Q: The target is the death domain of mouse Ankyrin-3: TDIRMAIVADHLGLSWTELARELNFSVDEINQIRVENPNSLISQSFMLLKKWVTRDGKNATTDALTSVLTKINRIDIVTLLEGPI

The starting design is an 81-residue minibinder: SNLPGETKEERRERLMRQIARLRAANKEASRAYEEKFPDLEELEAAGASKEELKNVIEEQDKEILAIKKEIRKLIEELMAQ

Backbone model:
Amino acid sequence: TDIRMAIVADHLGLSWTELARELNFSVDEINQIRVENPNSLISQSFMLLKKWVTRDGKNATTDALTSVLTKINRIDIVTLLEGPI
Amino acid sequence: SNLPGETKEERRERLMRQIARLRAANKEASRAYEEKFPDLEELEAAGASKEELKNVIEEQDKEILAIKKEIRKLIEELMAQ
């Protein structure tokens, strides 16, 4: 799970805000993450994923993450998660 | 959908190349954004008001949209498949 979060955080880049909206984070929550994690899209992405796991607990599954990544047109990341590691 | 005269293997290879191009474009957009992006935490520490930070974020959002124009074209090509 931690390695999967690291892979996603490493590749999300600018897409992390789209992921956040699909996971039902508000614009205010997104902007707070930006302020708290400046100049690092990877850090912002990782903080988002940590907040998501904390909020959703057992429901923050790899399948849920893959579904949302597909919705925001990041199937390239989905293929990284499904490939050999 | 296949292009005229395209085999199943050729279609798969074409789609995989498009996925690789999407990944590379996203990586480059992120790199370009971070090179231009003012450090919001440093601005806040330097005394920027919440209104000033909001304005910086709004300008960053406009830059994000401008940078992602190329990625949008790749997404449209993939969705047409």
């Amino acid at each position: 799970t931690d390695i999967r979060m690291a892979i996603v955080a490493d590749h999300l880049g600018l897409s992390w805000t789209e992921l956040a909206r699909e996971l039902n984070f508000s614009v205010d929550e997104i902007n707070q993450i930006r302020v708290e994690n400046p100049n690092s899209l990877i850090s912002q992405s990782f903080m988002l994923l940590k907040k998501w796991v904390t909020r959703d607990g057992k429901n923050a599954t790899t399948d849920a993450l893959t579904s949302v990544l597909t919705k925001i047109n990041r199937i390239d990341i989905v293929t990284l998660l499904e490939g050999p590691i | 959908s296949n292009l005229p005269g395209e085999t199943k293997e050729e279609r798969r290879e074409r789609l995989m190349r498009q996925i690789a191009r999407l990944r590379a474009a996203n990586k480059e957009a992120s790199r370009a954004y971070e090179e231009k992006f003012p450090d919001l935490e440093e601005l806040e520490a330097a005394g920027a008001s919440k209104e000033e930070l909001k304005n910086v974020i709004e300008e960053q959002d406009k830059e994000i949209l401008a940078i992602k124009k190329e990625i949008r074209k790749l997404i449209e090509e993939l969705m047409a498949q």

Where do they meet?

A: The binder's first helix runs from target Asp76 and Thr79 to Leu14 and Leu41. A loop and the second helix cover the target's Arg34 to Asn39 stretch, while the third helix shares Leu14 and forms salt bridges with target Arg34 and Glu18. All structures are computed, and each outcome comes from comparing predicted interfaces, not from measurement.

Q: What does I57V+I67L do?

A: It comes out far behind the start in the prediction. On the third helix, Ile57 rests on target Asn31 and Ile67 on target Leu14. With one shortened and the other rebranched, the binder has no reliable placement, so shape may matter even among similar hydrophobic residues.

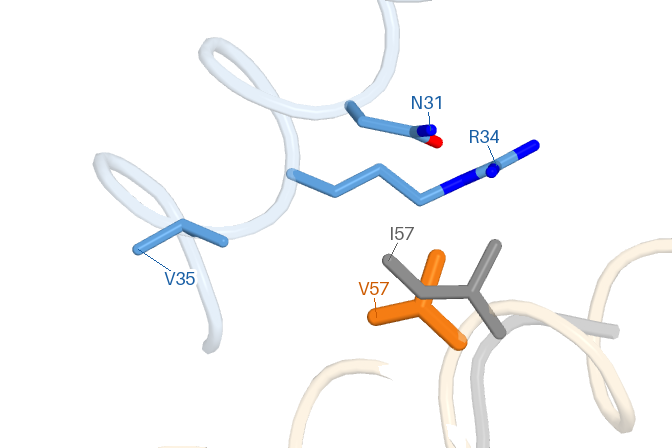
I57V beside target Asn31, Arg34 and Val35, with the old side chain gray, the new orange and the target blue. In every panel, a dashed line is a polar contact in that particular model; a bond that most other predictions lack is treated as absent in the text.

Q: And K68R+I75H?

A: This also falls far behind. Binder Lys68 pairs with target Glu18, and binder Ile75 lies against target Asn73. Arginine keeps the charge with a broader tip, and histidine adds polarity, but the modelled complex is too uncertain to show which hurts.

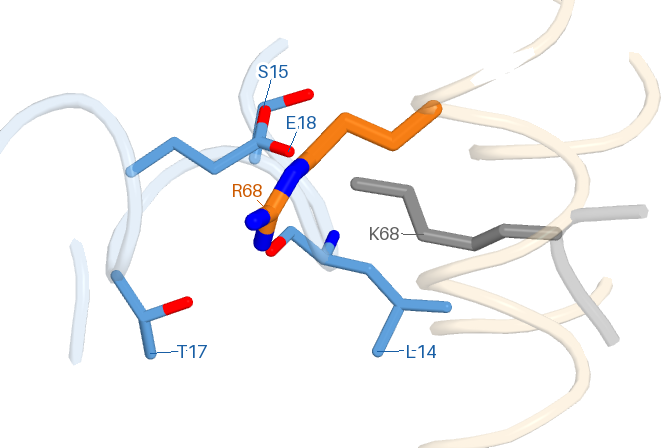
K68R, overlaid on the earlier pose, near target Leu14 and Glu18.

Q: What about E34H alone?

A: The prediction puts it far behind. Binder Glu34, on the first helix, lies against target Leu41 and hydrogen-bonds to its backbone. Histidine gives no dependable arrangement, perhaps because its stiff ring cannot reproduce that geometry.

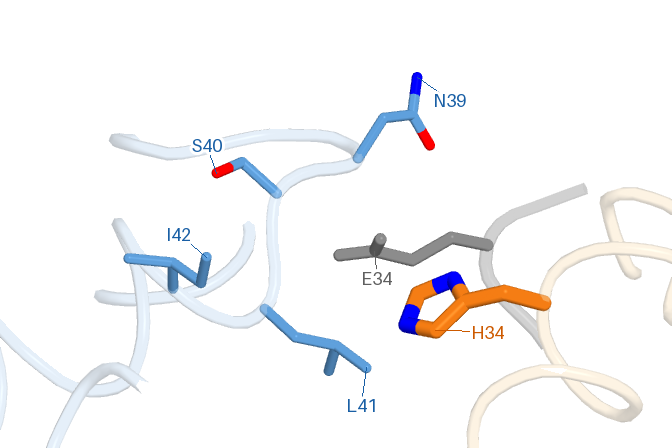
E34H near target Ser40, Leu41 and Ile42.

Q: How does F37Y+L40E fare?

A: It ends far behind, without a clear docking position. The binder's loop residue Phe37 only grazes target Asn39, whereas its Leu40 sits against target Arg34 and Val35. Putting a charge against valine could be costly, though tyrosine's added hydroxyl may contribute.

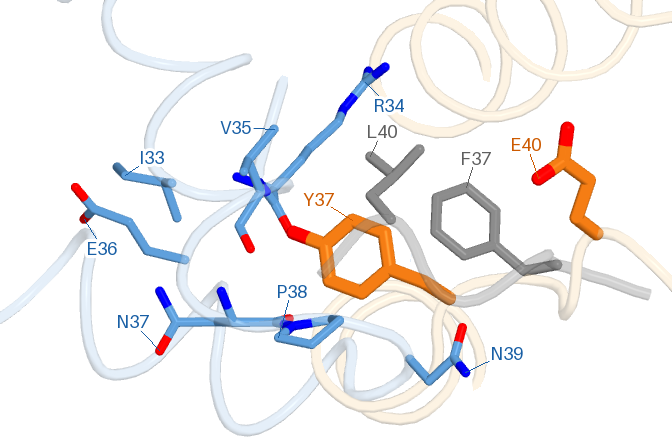
F37Y+L40E, overlaid on the earlier pose, near target Arg34, Val35 and Asn39.

Q: What happens with I67V+K68I?

A: It comes out ahead and becomes the best design so far. The smaller Val67 keeps the contact with target Leu14, while Ile68 gives up the salt bridge and hardly reaches target Glu18. Binder Glu34 gains contact with target Ser40, but binder Arg23 and Ser30 each lose hydrogen bonding. These contacts do not readily explain the gain.

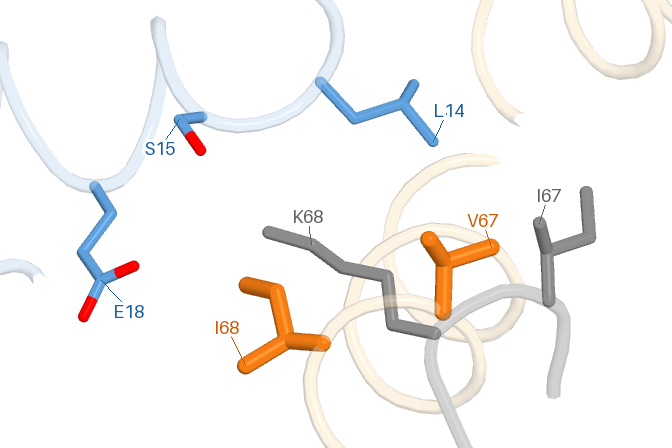
I67V+K68I beside target Leu14, Ser15 and Glu18.

Q: On that design, what does P38A do?

A: It lands far behind, with no settled placement. Binder Pro38 only brushes target Asn39, so proline's value may lie in restricting the loop's backbone.

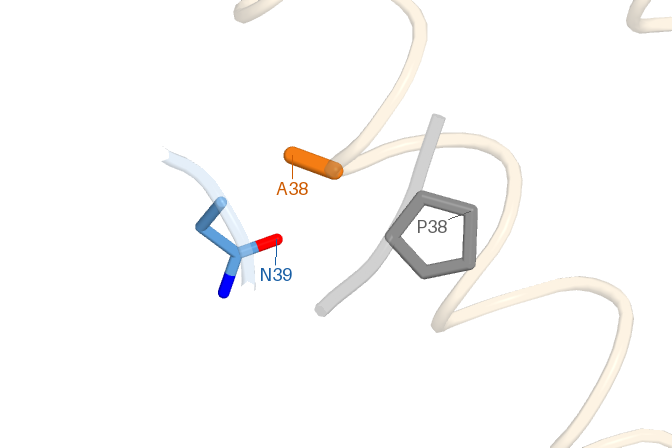
P38A beside target Asn39.

Q: And S30K+F37L?

A: That pair is far behind too, and its position is uncertain. Binder Ser30 lies close to target Gly13, Leu14 and Leu41, where lysine may not fit. Binder Phe37 now hydrogen-bonds through its backbone to target Asn39, and losing the ring might shift the loop.

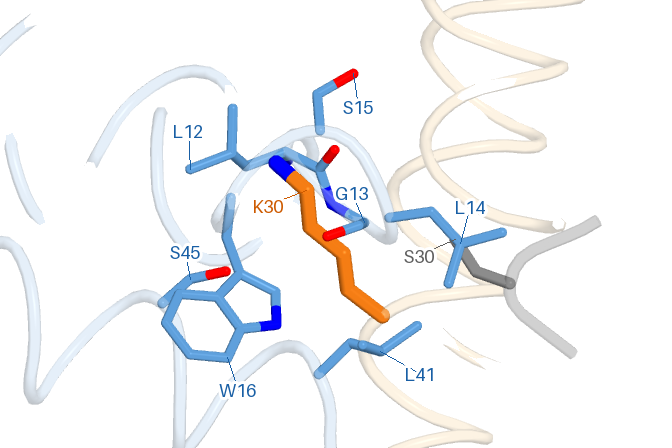
S30K, overlaid on the earlier pose, near target Gly13, Leu14 and Leu41.

Q: Where does I64K+I75V rank?

A: Far behind the best design so far, with no trustworthy complex. Binder Ile64 presses on target Leu14, while binder Ile75 now scarcely meets target Asn73. A charge against leucine is a plausible cause, but neither substitution is isolated.

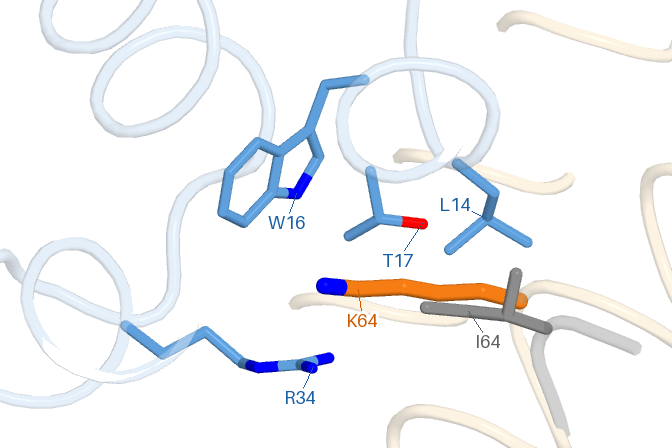
I64K, overlaid on the earlier pose, near target Leu14, Trp16 and Thr17.

Q: What about N26E+F37L?

A: It comes out far behind and cannot be placed reliably. Binder Asn26 rests on target Arg74, so glutamate might seem a natural partner. Its extra length may interfere, or the fault may lie with F37L, which again alters the loop beside target Asn39.

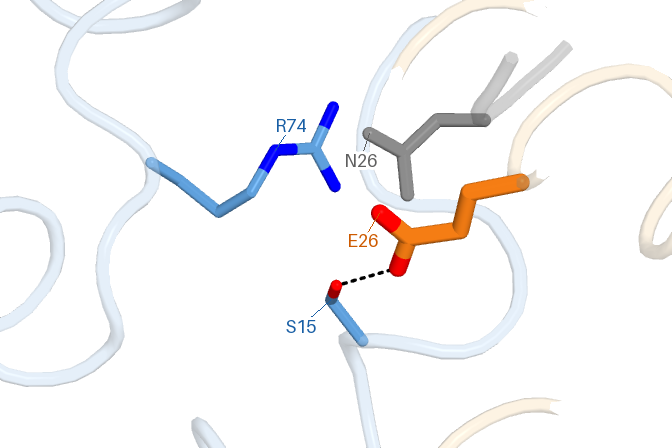
N26E near target Ser15 and Arg74.

Q: How does E44K+I68K compare?

A: It comes out ahead, and both substitutions carry forward alongside Val67. On the second helix, Lys44 lies against target Val35, which Glu44 only skimmed. Restoring Lys68 recovers the salt bridge with target Glu18, and binder Arg23 regains its hydrogen bond to target Thr79. Lysine offers both a long hydrocarbon stem and a charge, so either site could be responsible.

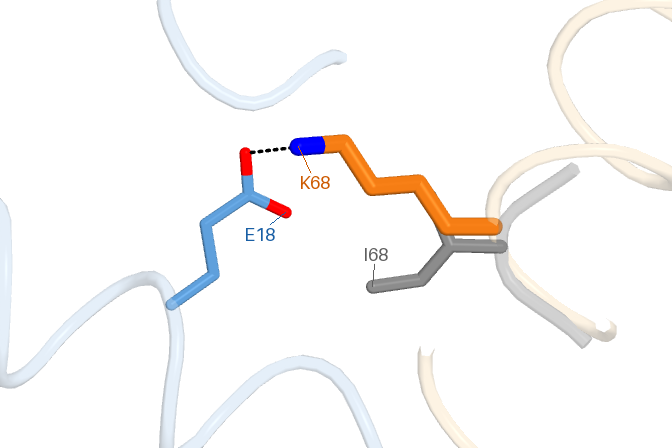
I68K beside target Glu18.

Q: What follows from S30K+Q60E?

A: The design drops far behind, with no clear binding arrangement. Lysine again replaces the small serine near target Leu14, which fits the idea of crowding without proving it. Binder Gln60 lightly touches target Arg34, and offering an opposite charge there does not rescue the pair.

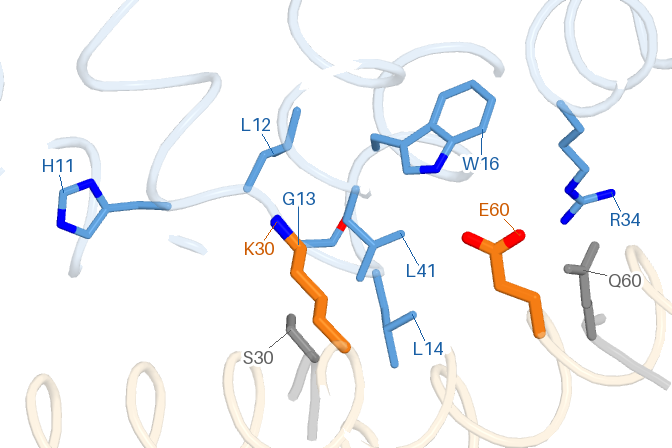
S30K+Q60E, overlaid on the earlier pose, near target Leu14, Arg34 and Leu41.

Q: And D39L?

A: It trails far behind in the prediction. In the binder's loop, Asp39 rests on target Pro38, whereas leucine finds no steady partner. Some contacts form elsewhere, but binder Ile57 leaves target Asn31 and binder Lys68 loses its salt bridge. The short polar side chain may help position the whole binder.

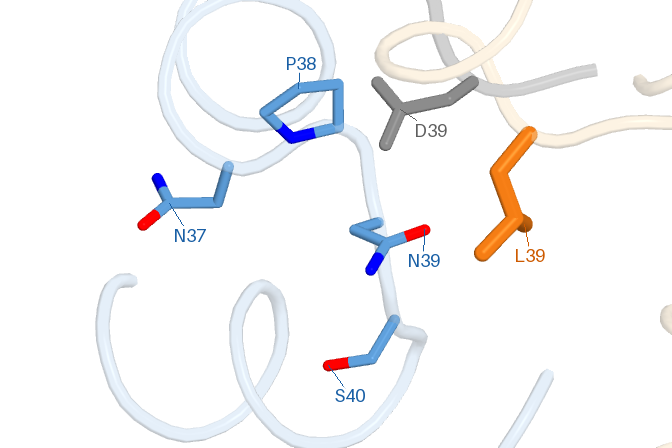
D39L near target Pro38, Asn39 and Ser40.

Q: What does E41H change?

A: It comes out about level and is not kept. Binder Glu41, on the second helix, skims target Val35, Glu36 and Pro38. Histidine settles against that Glu36, with no evident benefit.

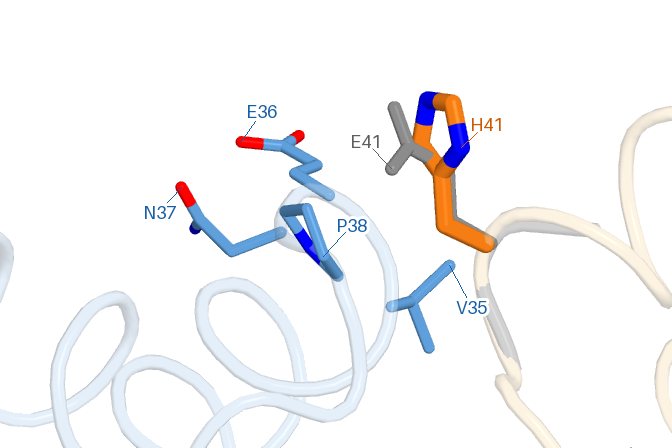
E41H near target Val35, Glu36 and Pro38.

Q: How about A29I+Q60I?

A: This trial finishes far behind, with an unreliable placement. Binder Ala29 and Gln60 make only glancing contact with target Leu14 and Arg34, respectively. Branched isoleucine may crowd the first site or remove useful polarity at the second.

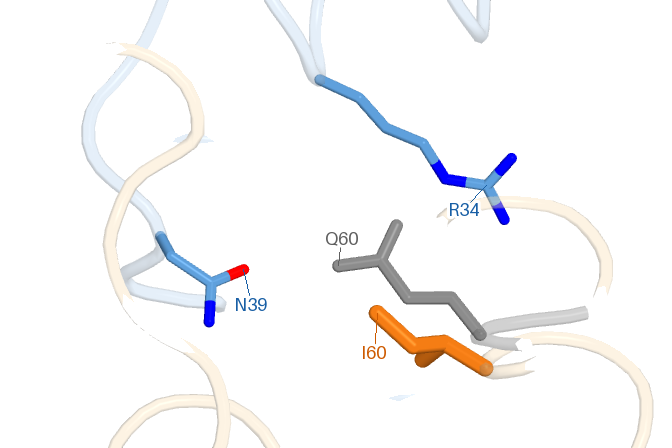
Q60I, overlaid on the earlier pose, near target Arg34 and Asn39.

Q: And S30L+D39I?

A: It also comes out far behind, without a convincing fit. Leucine adds bulk beside target Gly13 and Leu14, and isoleucine replaces the aspartate on target Pro38. Both echo earlier losses, so either could be enough.

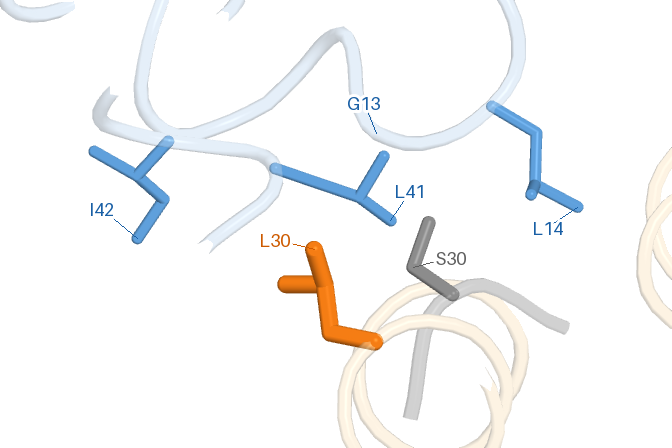
S30L near target Gly13, Leu14 and Leu41.

Q: What does I57M do?

A: The prediction leaves it roughly even, so binder Ile57 stays. Isoleucine already touches target Asn31 and Arg34. Flexible methionine keeps both and also reaches target Val35, suggesting room for a longer side chain but little reward.

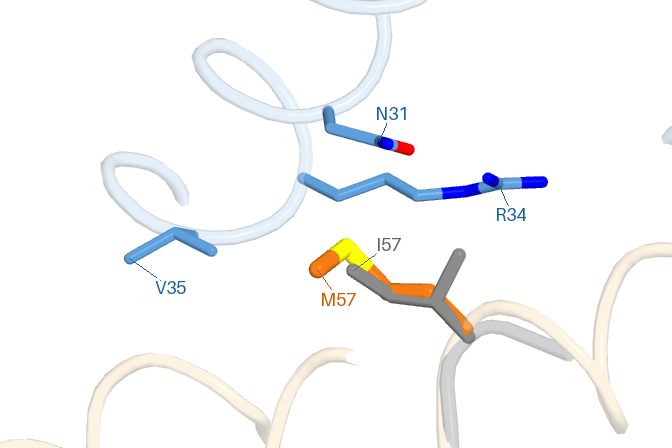
I57M beside target Asn31, Arg34 and Val35.

Q: And E41D?

A: It is about level and is not carried forward. The shorter acid trades glutamate's glancing contacts for a place against target Asn37, while binder Asp39 loses touch with target Pro38. Together with E41H, this suggests a tolerant position.

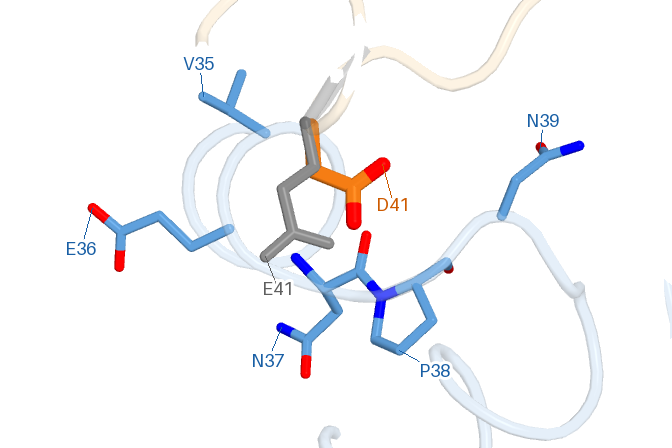
E41D near target Glu36, Asn37 and Pro38.

Q: How does I19Y fare?

A: It comes out ahead and is kept. On the first helix, Ile19 touches target Asp76 and Thr79, and tyrosine keeps both while reaching target Ile75. Binder Met16 also meets target Thr79, and binder Lys27 gains a salt bridge with target Asp10 and a hydrogen bond to its backbone. The broad ring may seat this helix more fully.

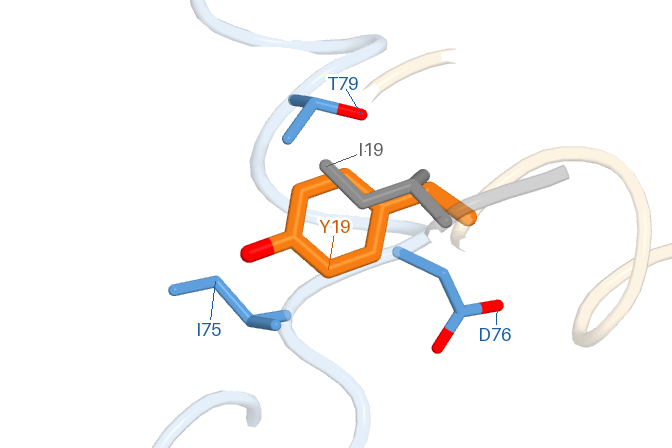
I19Y beside target Ile75, Asp76 and Thr79.

Q: Which design is best overall?

A: The one carrying I19Y+E44K+I67V, which has a confidently modelled interface and comes out far ahead of the start in the prediction: SNLPGETKEERRERLMRQYARLRAANKEASRAYEEKFPDLEELKAAGASKEELKNVIEEQDKEILAVKKEIRKLIEELMAQ

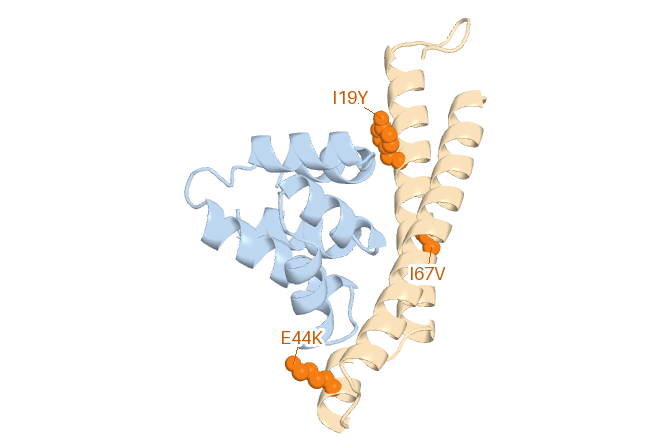
The final complex, with the target pale blue, the binder pale orange and side chains that differ from the start as orange spheres.

Q: What does this target want from a binder?

A: The predictions favor hydrophobic cover for target Leu14, supplied by binder Tyr33, Ile64 and Val67, and for target Val35, supplied by binder Leu40 and the stem of Lys44. Around target Asp76 and Thr79, they favor an aromatic ring at binder position 19 beside the hydrogen-bonding Arg23.

Polar contacts frame these patches. Binder Lys27, Asp61 and Lys68 pair with target Asp10, Arg34 and Glu18, respectively, although one design comes out ahead without the Glu18 bridge. Single substitutions argue for keeping binder Glu34, Pro38 and Asp39, while position 41 accepts histidine or aspartate and position 57 accepts methionine.

The predictions disfavor a hydrophobic residue at binder position 39. Less certainly, because the evidence comes from paired substitutions, they also disfavor bulk at 30, replacing Phe37 or Gln60, and charge at 40 or 64.